Reshaping a minibinder against YlbF

The surface this binder covers is a mostly helical face of its target, where methionines and phenylalanines lie among glutamines, with acidic residues in neighbouring loops. The target is the cell fate regulator YlbF from Eubacteriaceae, a member of the YheA/YmcA/DUF963 family.

Target sequence: MKNIYDEAHNLAQAIKESPEGQRFREAQDRLKASPDSERMAKDFFAKQMMVQTRQMMGQELSQEEIADFNIQATAVMGNPDVAQYIQAQMAFITIYQDVLKIVNDAAGIDMDFFGNAGA

Starting binder, 83 residues: SESPEEYLERFMNKYKPIWTDLAKNAGVDAEKLVKAARKQAKEVLKSVKKDKSPAAVEKGKFMVLLIAYGFYMLVLALAKALQ

The predicted pose of the binder on its target:
């Protein structure tokens, strides 16, 4: 007899042992061990959140915002601790989303049932 | 070889259904999110000109990754604020 919580613990262990899970944990540890790199990552996220919130509200990027993004992208790309962290987190998100798709497909649940009225 | 624009479209097409569920749980319009990501990517990629060197292509793809990362973190922050 299967218990969904037992299977969830088995899945959690498989994720922990996965290459993506291990790389993300290692990248997180390296980032936290470098205060300058951690500050760079936090500054990037904070500024991008402000810019991207404005874009969600329909506002256009200014030339200053575009130029600032180019500067930040260059800085992040040149900092292995930050670049590897972002890359590892995105790779981890990908396997997490693959797992969610498997669960959603097997359950037959339309999570967008009422929100998809115009489609 | 895949261009930064092709990389963006492949990324968005593959994960749009999954992003839709995540965005909805955070109270974010998924179509608006995807549209904003494409718009930001278009604007920033235009700013690096049409250099087709391998280094420029890699930088362009990294910029797309940074844009996607930023929107993911925004959605997470909004979801956390709703707890």
């Amino acid at each position: 007899m299967k218990n969904i919580y037992d299977e969830a613990h088995n899945l959690a262990q498989a994720i922990k042992e996965s290459p993506e899970g291990q790389r993300f944990r290692e990248a997180q540890d390296r980032l936290k061990a470098s205060p300058d790199s951690e500050r760079m990552a936090k500054d990037f996220f904070a500024k991008q959140m402000m810019v991207q919130t404005r874009q969600m509200m329909g506002q256009e990027l200014s030339q200053e915002e575009i130029a600032d993004f180019n500067i930040q992208a260059t800085a992040v790309m040149g900092n292995p601790d930050v670049a590897q962290y972002i890359q590892a987190q995105m790779a981890f998100i990908t396997i997490y989303q693959d797992v969610l798709k498997i669960v959603n497909d097997a359950a037959g649940i339309d999570m967008d049932f009422f929100g998809n009225a115009g489609a | 070889s895949e261009s930064p624009e092709e990389y963006l479209e492949r990324f968005m097409n593959k994960y749009k259904p999954i992003w839709t569920d995540l965005a909805k749980n955070a109270g974010v319009d998924a179509e608006k999110l995807v549209k904003a990501a494409r718009k930001q990517a278009k604007e920033v990629l235009k700013s690096v000109k049409k250099d087709k060197s391998p280094a420029a292509v890699e930088k362009g793809k990294f910029m797309v990754l940074l844009i996607a990362y930023g929107f993911y973190m925004l959605v997470l922050a909004l979801a956390k604020a709703l707890q």

The binder's third helix supplies most of the hydrophobic contact, while its second helix reaches target Gln55, Glu60 and Asn70, and its first rests near target Gln97. All structures and binding outcomes here are computed, not measured. Each trial makes a few swaps in the best design so far, called the parent sequence, and they carry forward only when the prediction improves.

In trial 1, Y15V/V28R/Y72I is predicted to perform worse against the target than the parent sequence. Binder Tyr72 lies against target Ile93, whereas isoleucine meets target Met90 instead. The other two positions only graze the target to begin with, so the missing ring is a plausible cause, though the swaps cannot be separated.

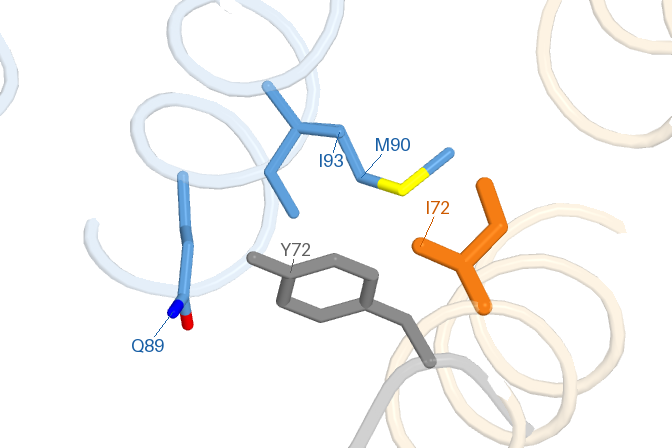
Y72I beside target Gln89, Met90 and Ile93, with the old side chain gray, the new one orange and target residues blue. Each close-up shows one of several predicted models, with close polar atoms joined by dashes; a bond that most other predictions lack is treated as absent in the text.

Trial 2 makes Q40M/F62L, and the modelled binder is likely far looser than the parent sequence. Methionine at binder position 40 packs but cannot reproduce glutamine's hydrogen bonds to target Gln48 and Gln52. Binder Phe62 spans target Val76, Met77, Ala83 and Gln87, of which the smaller leucine keeps only Met77. Either loss could be costly.

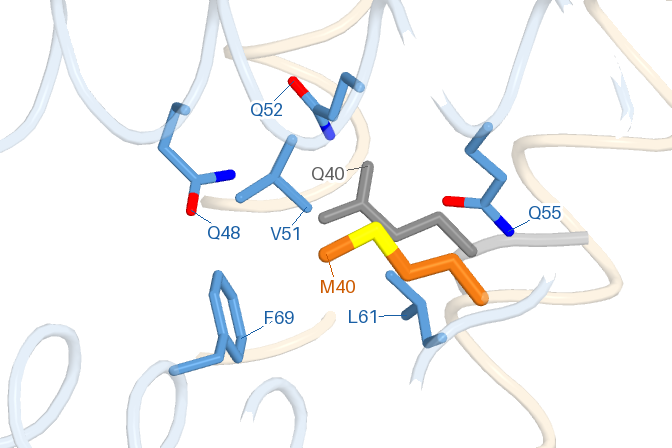
Q40M among target Gln48, Gln52, Gln55, Leu61 and Phe69.

Given Y69H/M73R in trial 3, the variant is expected to surpass the parent sequence in binding. Binder His69 keeps tyrosine's contacts with target Ile86, Gln89 and Met90, including the hydrogen bond to Gln89, and adds target Phe45. Binder Arg73 leans on that same phenylalanine, as methionine did. Elsewhere, the backbone of binder Leu66 gains a hydrogen bond to target Gln48, and binder Ala77 meets target Met49. Perhaps the smaller ring lets the helix settle closer, but the credit belongs to the pair. Both swaps carry forward.

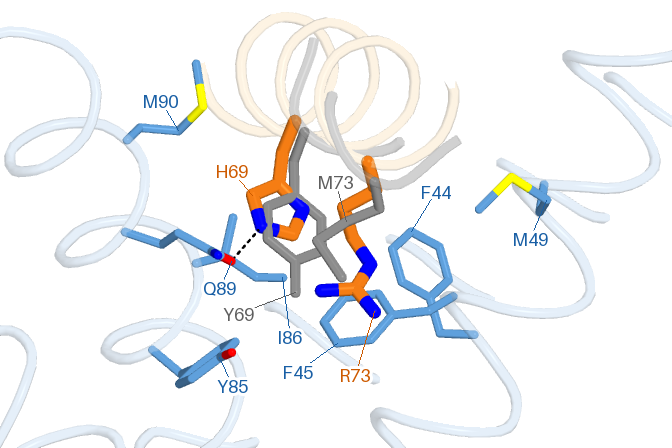
Y69H/M73R near target Phe45, Met49, Ile86, Gln89 and Met90.

In trial 4, I18T/I67N is predicted to perform far worse than the parent sequence. Binder Thr18 still touches target Gln97. Binder Asn67 gives up packing against target Phe69 for a side-chain hydrogen bond to target Gln52, while binder Gln40 loses its own bond to that glutamine. A new hydrogen bond may be a poor bargain when it replaces both another bond and a hydrophobic contact.

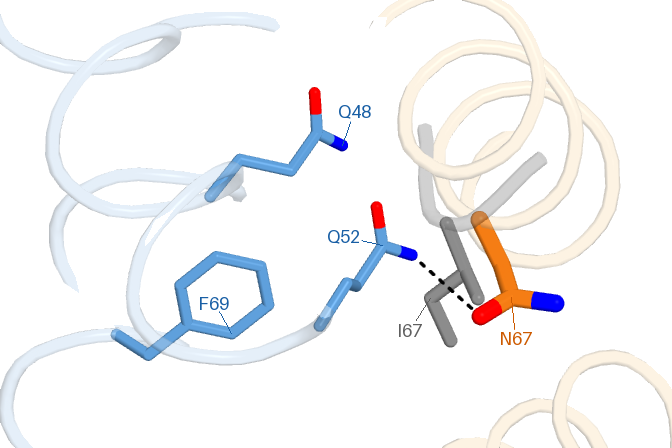
I67N beside target Gln48, Gln52 and Phe69.

Trial 5 makes Q40H/Y72K, and modelled binding is much looser than for the parent sequence. Binder His40 stays against target Gln55 and Leu61 but lacks the hydrogen bond to target Gln52. Binder Lys72 keeps target Ile93, loses target Gln89 and brings a charge near a nonpolar side chain. Both positions have figured in earlier setbacks, and either may matter here.

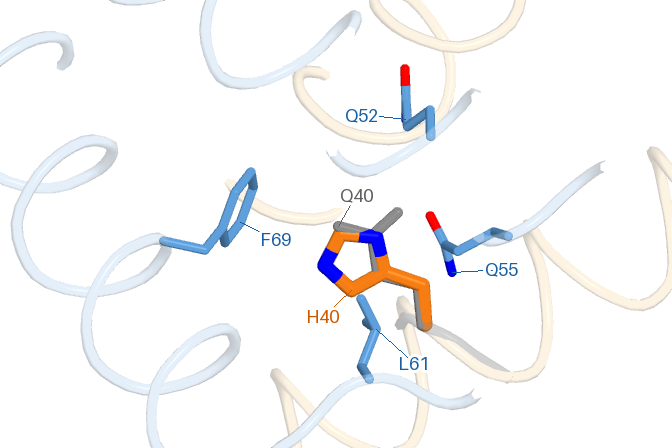
Q40H with target Gln52, Gln55, Leu61 and Phe69.

Given F71N/R73F/L74T in trial 6, binding is expected to fall far short of the parent sequence. Binder Asn71 loses target Met56 and the backbone hydrogen bond to target Gln52, and binder Thr74 no longer reaches target Met49. Binder Phe73 leaves target Phe45 for Gln89 and Ile93. Short polar side chains probably cover this methionine-rich patch poorly.

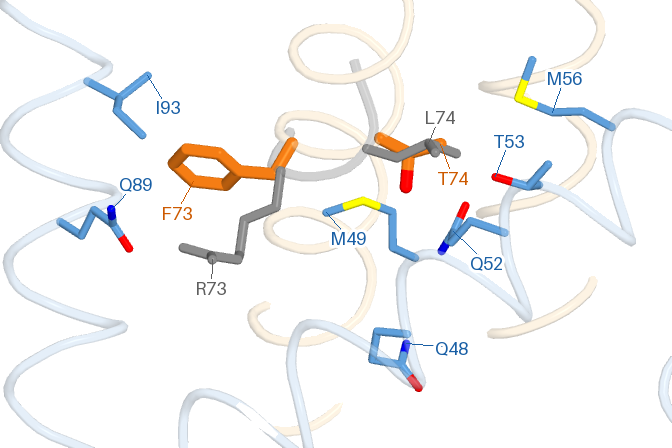
R73F/L74T near target Met49, Gln52, Met56, Gln89 and Ile93.

In trial 7, L65Y/F71Y is predicted to perform on par with the parent sequence. Binder Tyr65 covers target Ile86, Gln87 and Met90 just as leucine does. Binder Tyr71 preserves the phenylalanine's contacts and adds a hydrogen bond to target Gln55. Both sites seem to accept tyrosine, and the extra bond may simply replace one to water.

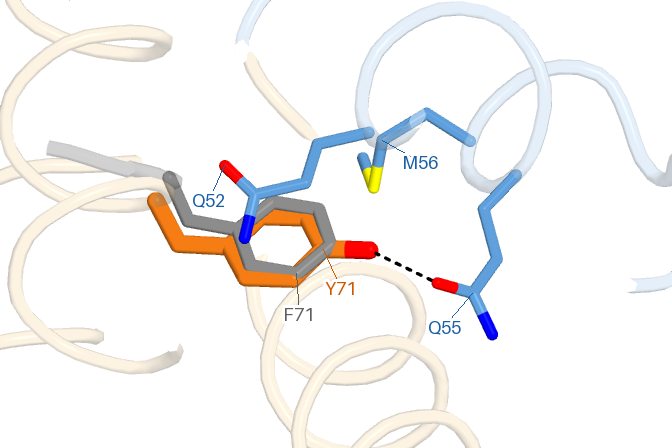
F71Y beside target Gln52, Gln55 and Met56.

Trial 8 makes L33I/L74Y, and the modelled binder is likely about as tight as the parent sequence. Binder position 33 stays on target Met56. Binder Tyr74 keeps target Met49 and exchanges target Gln52 for Thr53 and Met56, apparently an even trade that leaves the methionines covered.

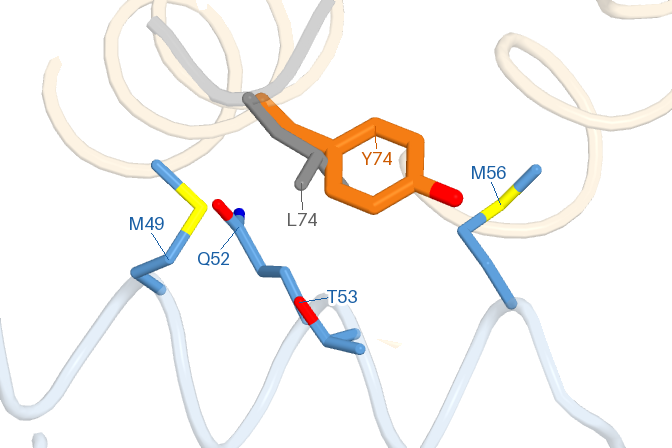
L74Y among target Met49, Gln52, Thr53 and Met56.

Given F62D/H69K in trial 9, the variant is expected to bind far less well than the parent sequence. It cannot be placed reliably on the target, so there are no new contacts to read. The old rings face largely nonpolar patches, around target Met77 and Ile86 respectively, where burying charges would presumably be expensive.

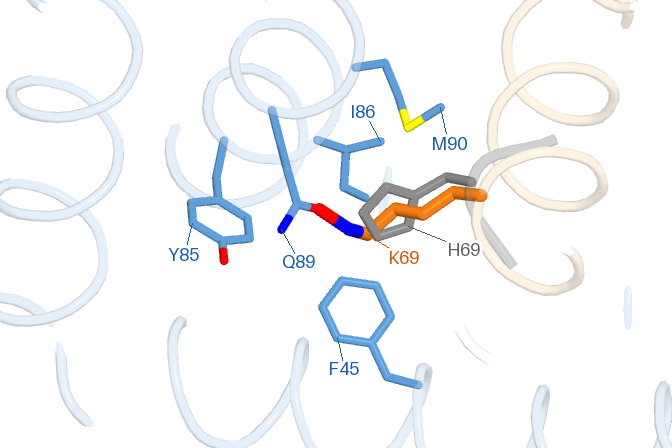
H69K with target Phe45, Tyr85, Ile86, Gln89 and Met90.

In trial 10, K59R/L65M/F71E is predicted to perform much worse than the parent sequence. Binder Arg59 keeps lysine's hydrogen bond to target Thr74 but not the one to Asn70, and binder Met65 loses target Met90. Binder Glu71 retains the backbone bond to target Gln52 but leaves target Met56. Reduced methionine coverage is again a reasonable suspect.

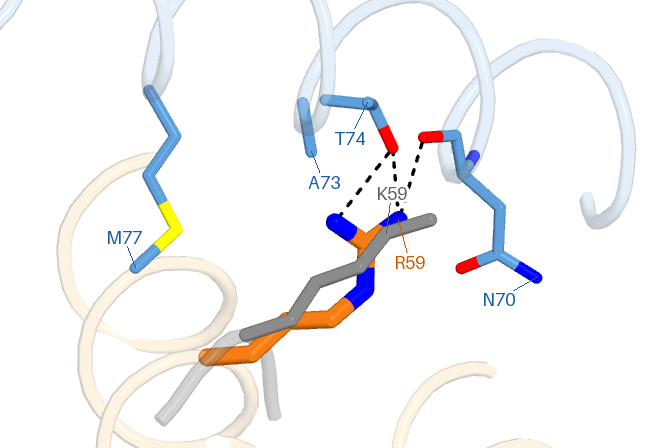
K59R near target Asn70, Ala73, Thr74 and Met77.

Trial 11 makes I18M/L22A/A68L, and modelled binding is about level with the parent sequence. Binder Met18 adds target Ile93 to its contact with Gln97, binder Ala22 loses a faint touch on that glutamine, and binder position 68 still only brushes target Met90. These sites appear tolerant.

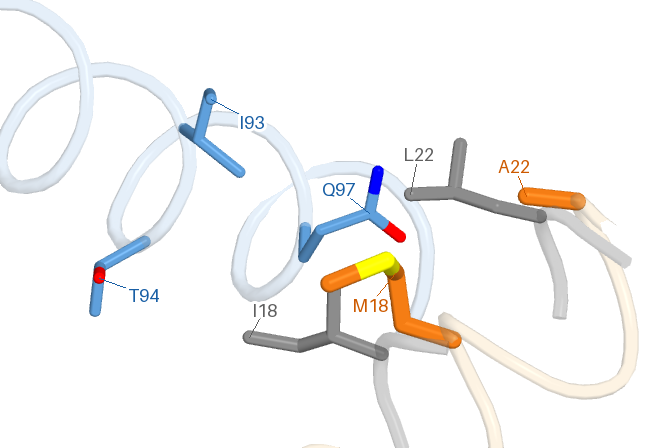
I18M/L22A beside target Ile93, Thr94 and Gln97.

Given I18V/M63S in trial 12, the variant is expected to roughly equal the parent sequence in binding. Binder Val18 still meets target Gln97, and binder Ser63 keeps target Phe69 while releasing Asn70. Binder Lys59 also loses its hydrogen bond to that asparagine, suggesting that neither this bond nor the long methionine is essential.

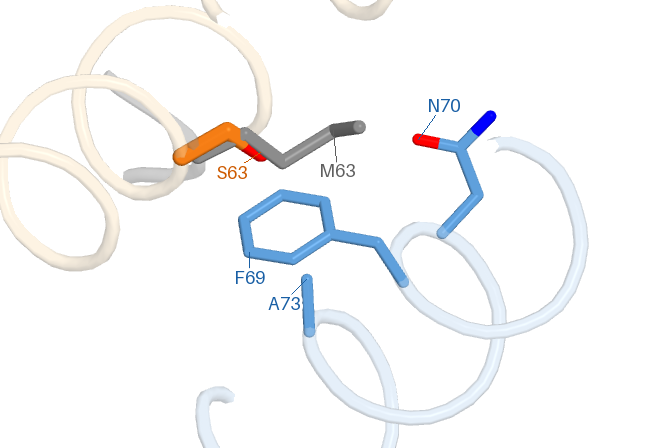
M63S with target Phe69, Asn70 and Ala73.

In trial 13, V48Q/K59L/M63S is predicted to perform better than the parent sequence. At binder loop position 48, valine scarcely reaches target Asn70, but glutamine hydrogen-bonds to it. Binder Leu59 gives up lysine's bonds to target Asn70 and Thr74 and rests on target Ala73 and Met77, while binder Glu58 also gains contact with that methionine. A likely reading is a better division of labour, with an amide serving the polar site and leucine the nonpolar one. No swap is isolated, and all three carry forward.

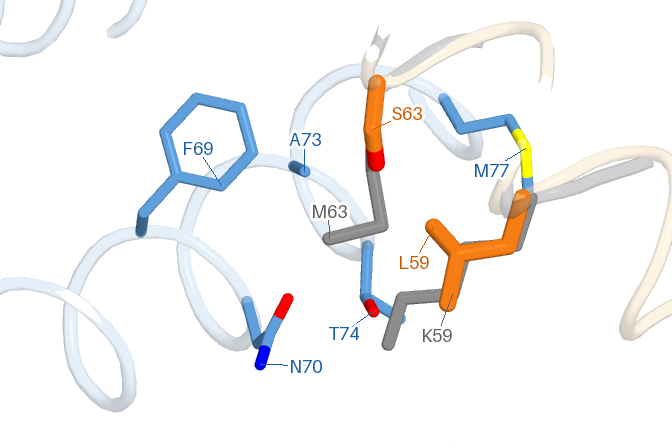
K59L/M63S near target Phe69, Asn70, Ala73, Thr74 and Met77.

Trial 14 makes D29H/F71Q/L74Y, and the modelled binder is likely far looser than the parent sequence. Binder Gln71 hydrogen-bonds to target Gln52 but loses target Met56, and the backbone bonds from binder positions 66, 67 and 71 disappear. Binder position 29 remains marginal and L74Y was tolerated in trial 8, so suspicion falls mainly on removing the ring at 71.

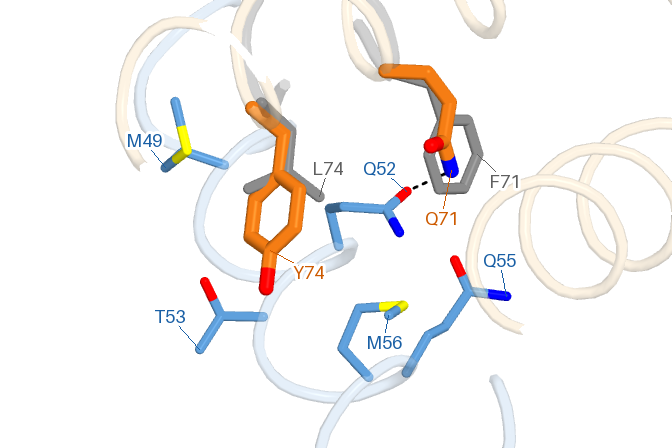
F71Q/L74Y among target Met49, Gln52, Thr53, Gln55 and Met56.

Given K39Y/E43Q/L59F in trial 15, binding is expected to match the parent sequence. Binder Tyr39 trades a salt bridge with target Glu60 for packing against target Leu61 and a hydrogen bond to its backbone. Binder Gln43 removes a negative charge near target Glu60, and binder Phe59 adds target Thr74. Gains and losses may cancel.

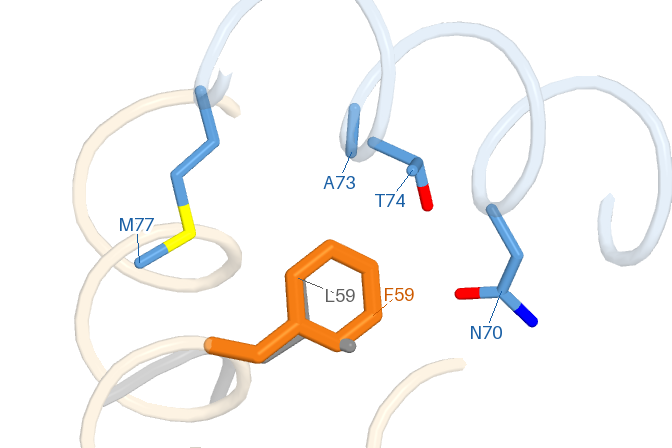
L59F beside target Asn70, Ala73, Thr74 and Met77.

In trial 16, D29K/I67M is predicted to perform worse than the parent sequence. Binder Met67 keeps isoleucine's contacts with target Gln52 and Phe69, and binder Lys29 loses only a glancing touch on target Met56. Elsewhere, binder Ala36 loses a backbone bond to target Gln55, and binder Ala77 leaves target Met49. Contacts at the swapped sites do not explain the decline.

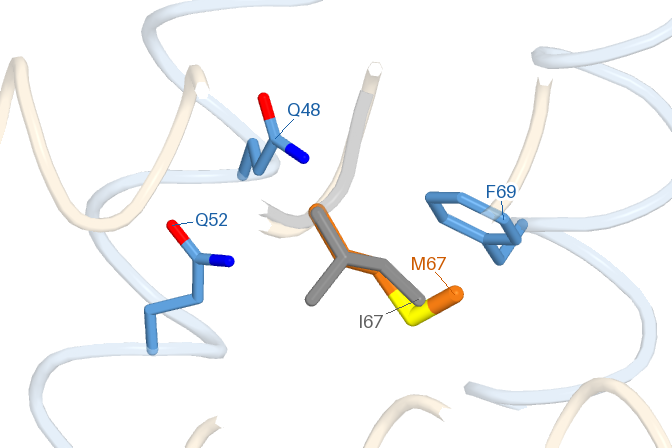
I67M with target Gln48, Gln52 and Phe69.

Trial 17 makes V28I/E43Q, and the modelled binder is likely on par with the parent sequence. Binder position 28 still only skims target Met56, and binder Gln43 stays on target Leu61. Removing the like charge near target Glu60 again brings no evident gain, perhaps because water screens the repulsion.

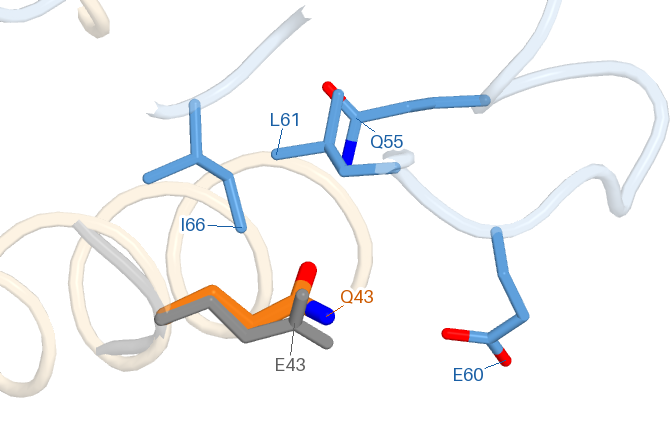
E43Q near target Gln55, Glu60, Leu61 and Ile66.

Given S47L/G70H in trial 18, binding is expected to fall far below that of the parent sequence. Binder Leu47 replaces a hydrogen bond to target Asn70 with packing. Binder His70 presses against target Phe44, Phe45, Gln48 and Gln52, where glycine makes almost no contact, and binder Gln40 and Glu43 lose their packing on target Gln55 and Leu61, respectively. The added contacts may reflect crowding more than fit.

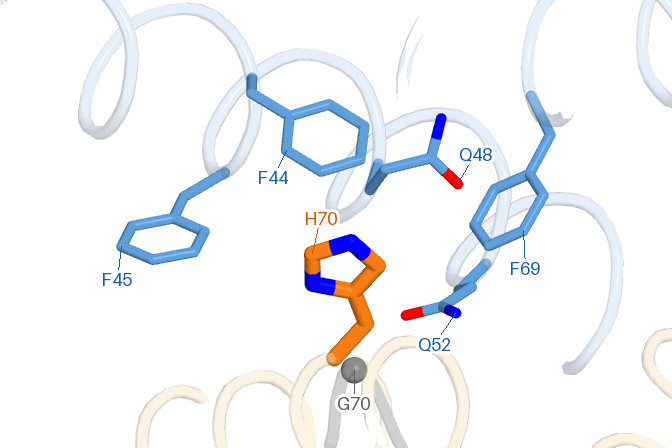
G70H among target Phe44, Phe45, Gln48, Gln52 and Phe69.

In trial 19, E58M/F71Y is predicted to perform about as well as the parent sequence. Binder Met58 touches target Met77, as glutamate does. Binder Tyr71 again keeps the ring's contacts and adds a hydrogen bond to target Gln55, without apparent benefit.

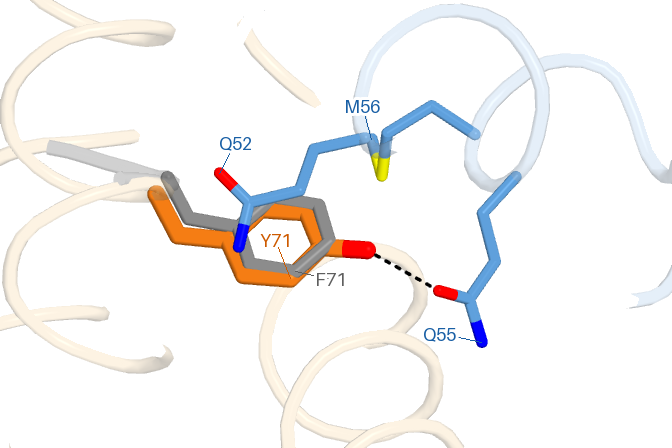
F71Y with target Gln52, Gln55 and Met56.

The best design is therefore the one from trial 13, carrying V48Q/K59L/M63S/Y69H/M73R. It is predicted to bind far better than the starting design, and its interface is modelled with confidence.

Final binder: SESPEEYLERFMNKYKPIWTDLAKNAGVDAEKLVKAARKQAKEVLKSQKKDKSPAAVELGKFSVLLIAHGFYRLVLALAKALQ

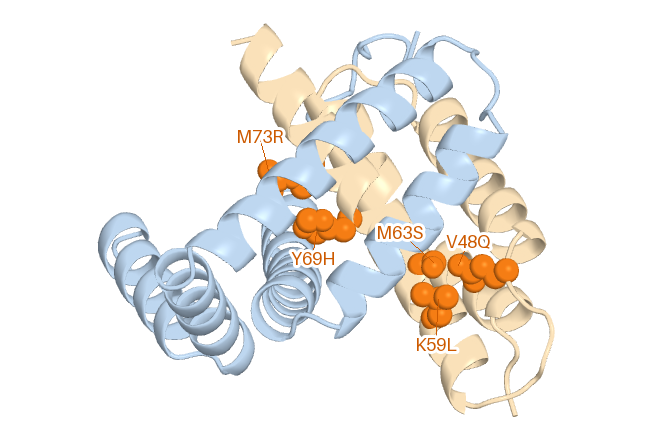
The final complex, with the target pale blue, the binder pale orange and side chains that differ from the start as orange spheres.

The predictions favor a binder whose third helix covers the target's nonpolar patches, although every lesson here is inferred from grouped swaps. They favor phenylalanine at binder position 62, over target Val76 and Met77, and phenylalanine or tyrosine at 71, against target Gln52 and Met56. Leucine or tyrosine suits binder positions 65 and 74, with isoleucine preferred at 67 and tyrosine at 72. Binder Leu66 sits centrally among nonpolar target residues but is never varied. Binder His69 and Arg73 are favored together beside target Phe45, as is a hydrophobic residue at 59 in company with binder Gln48 and Ser63.

For polar contacts, the predictions favor keeping binder Gln40 on target Gln52, and binder Ser47 and Gln48 on target Asn70. They disfavor a smaller or charged residue at binder position 62, a polar non-aromatic one at 71, asparagine at 67 and, probably, bulk in place of binder Gly70. Binder positions 18, 43 and 58 appear more forgiving, and an extra contact or hydrogen bond does not by itself promise tighter predicted binding.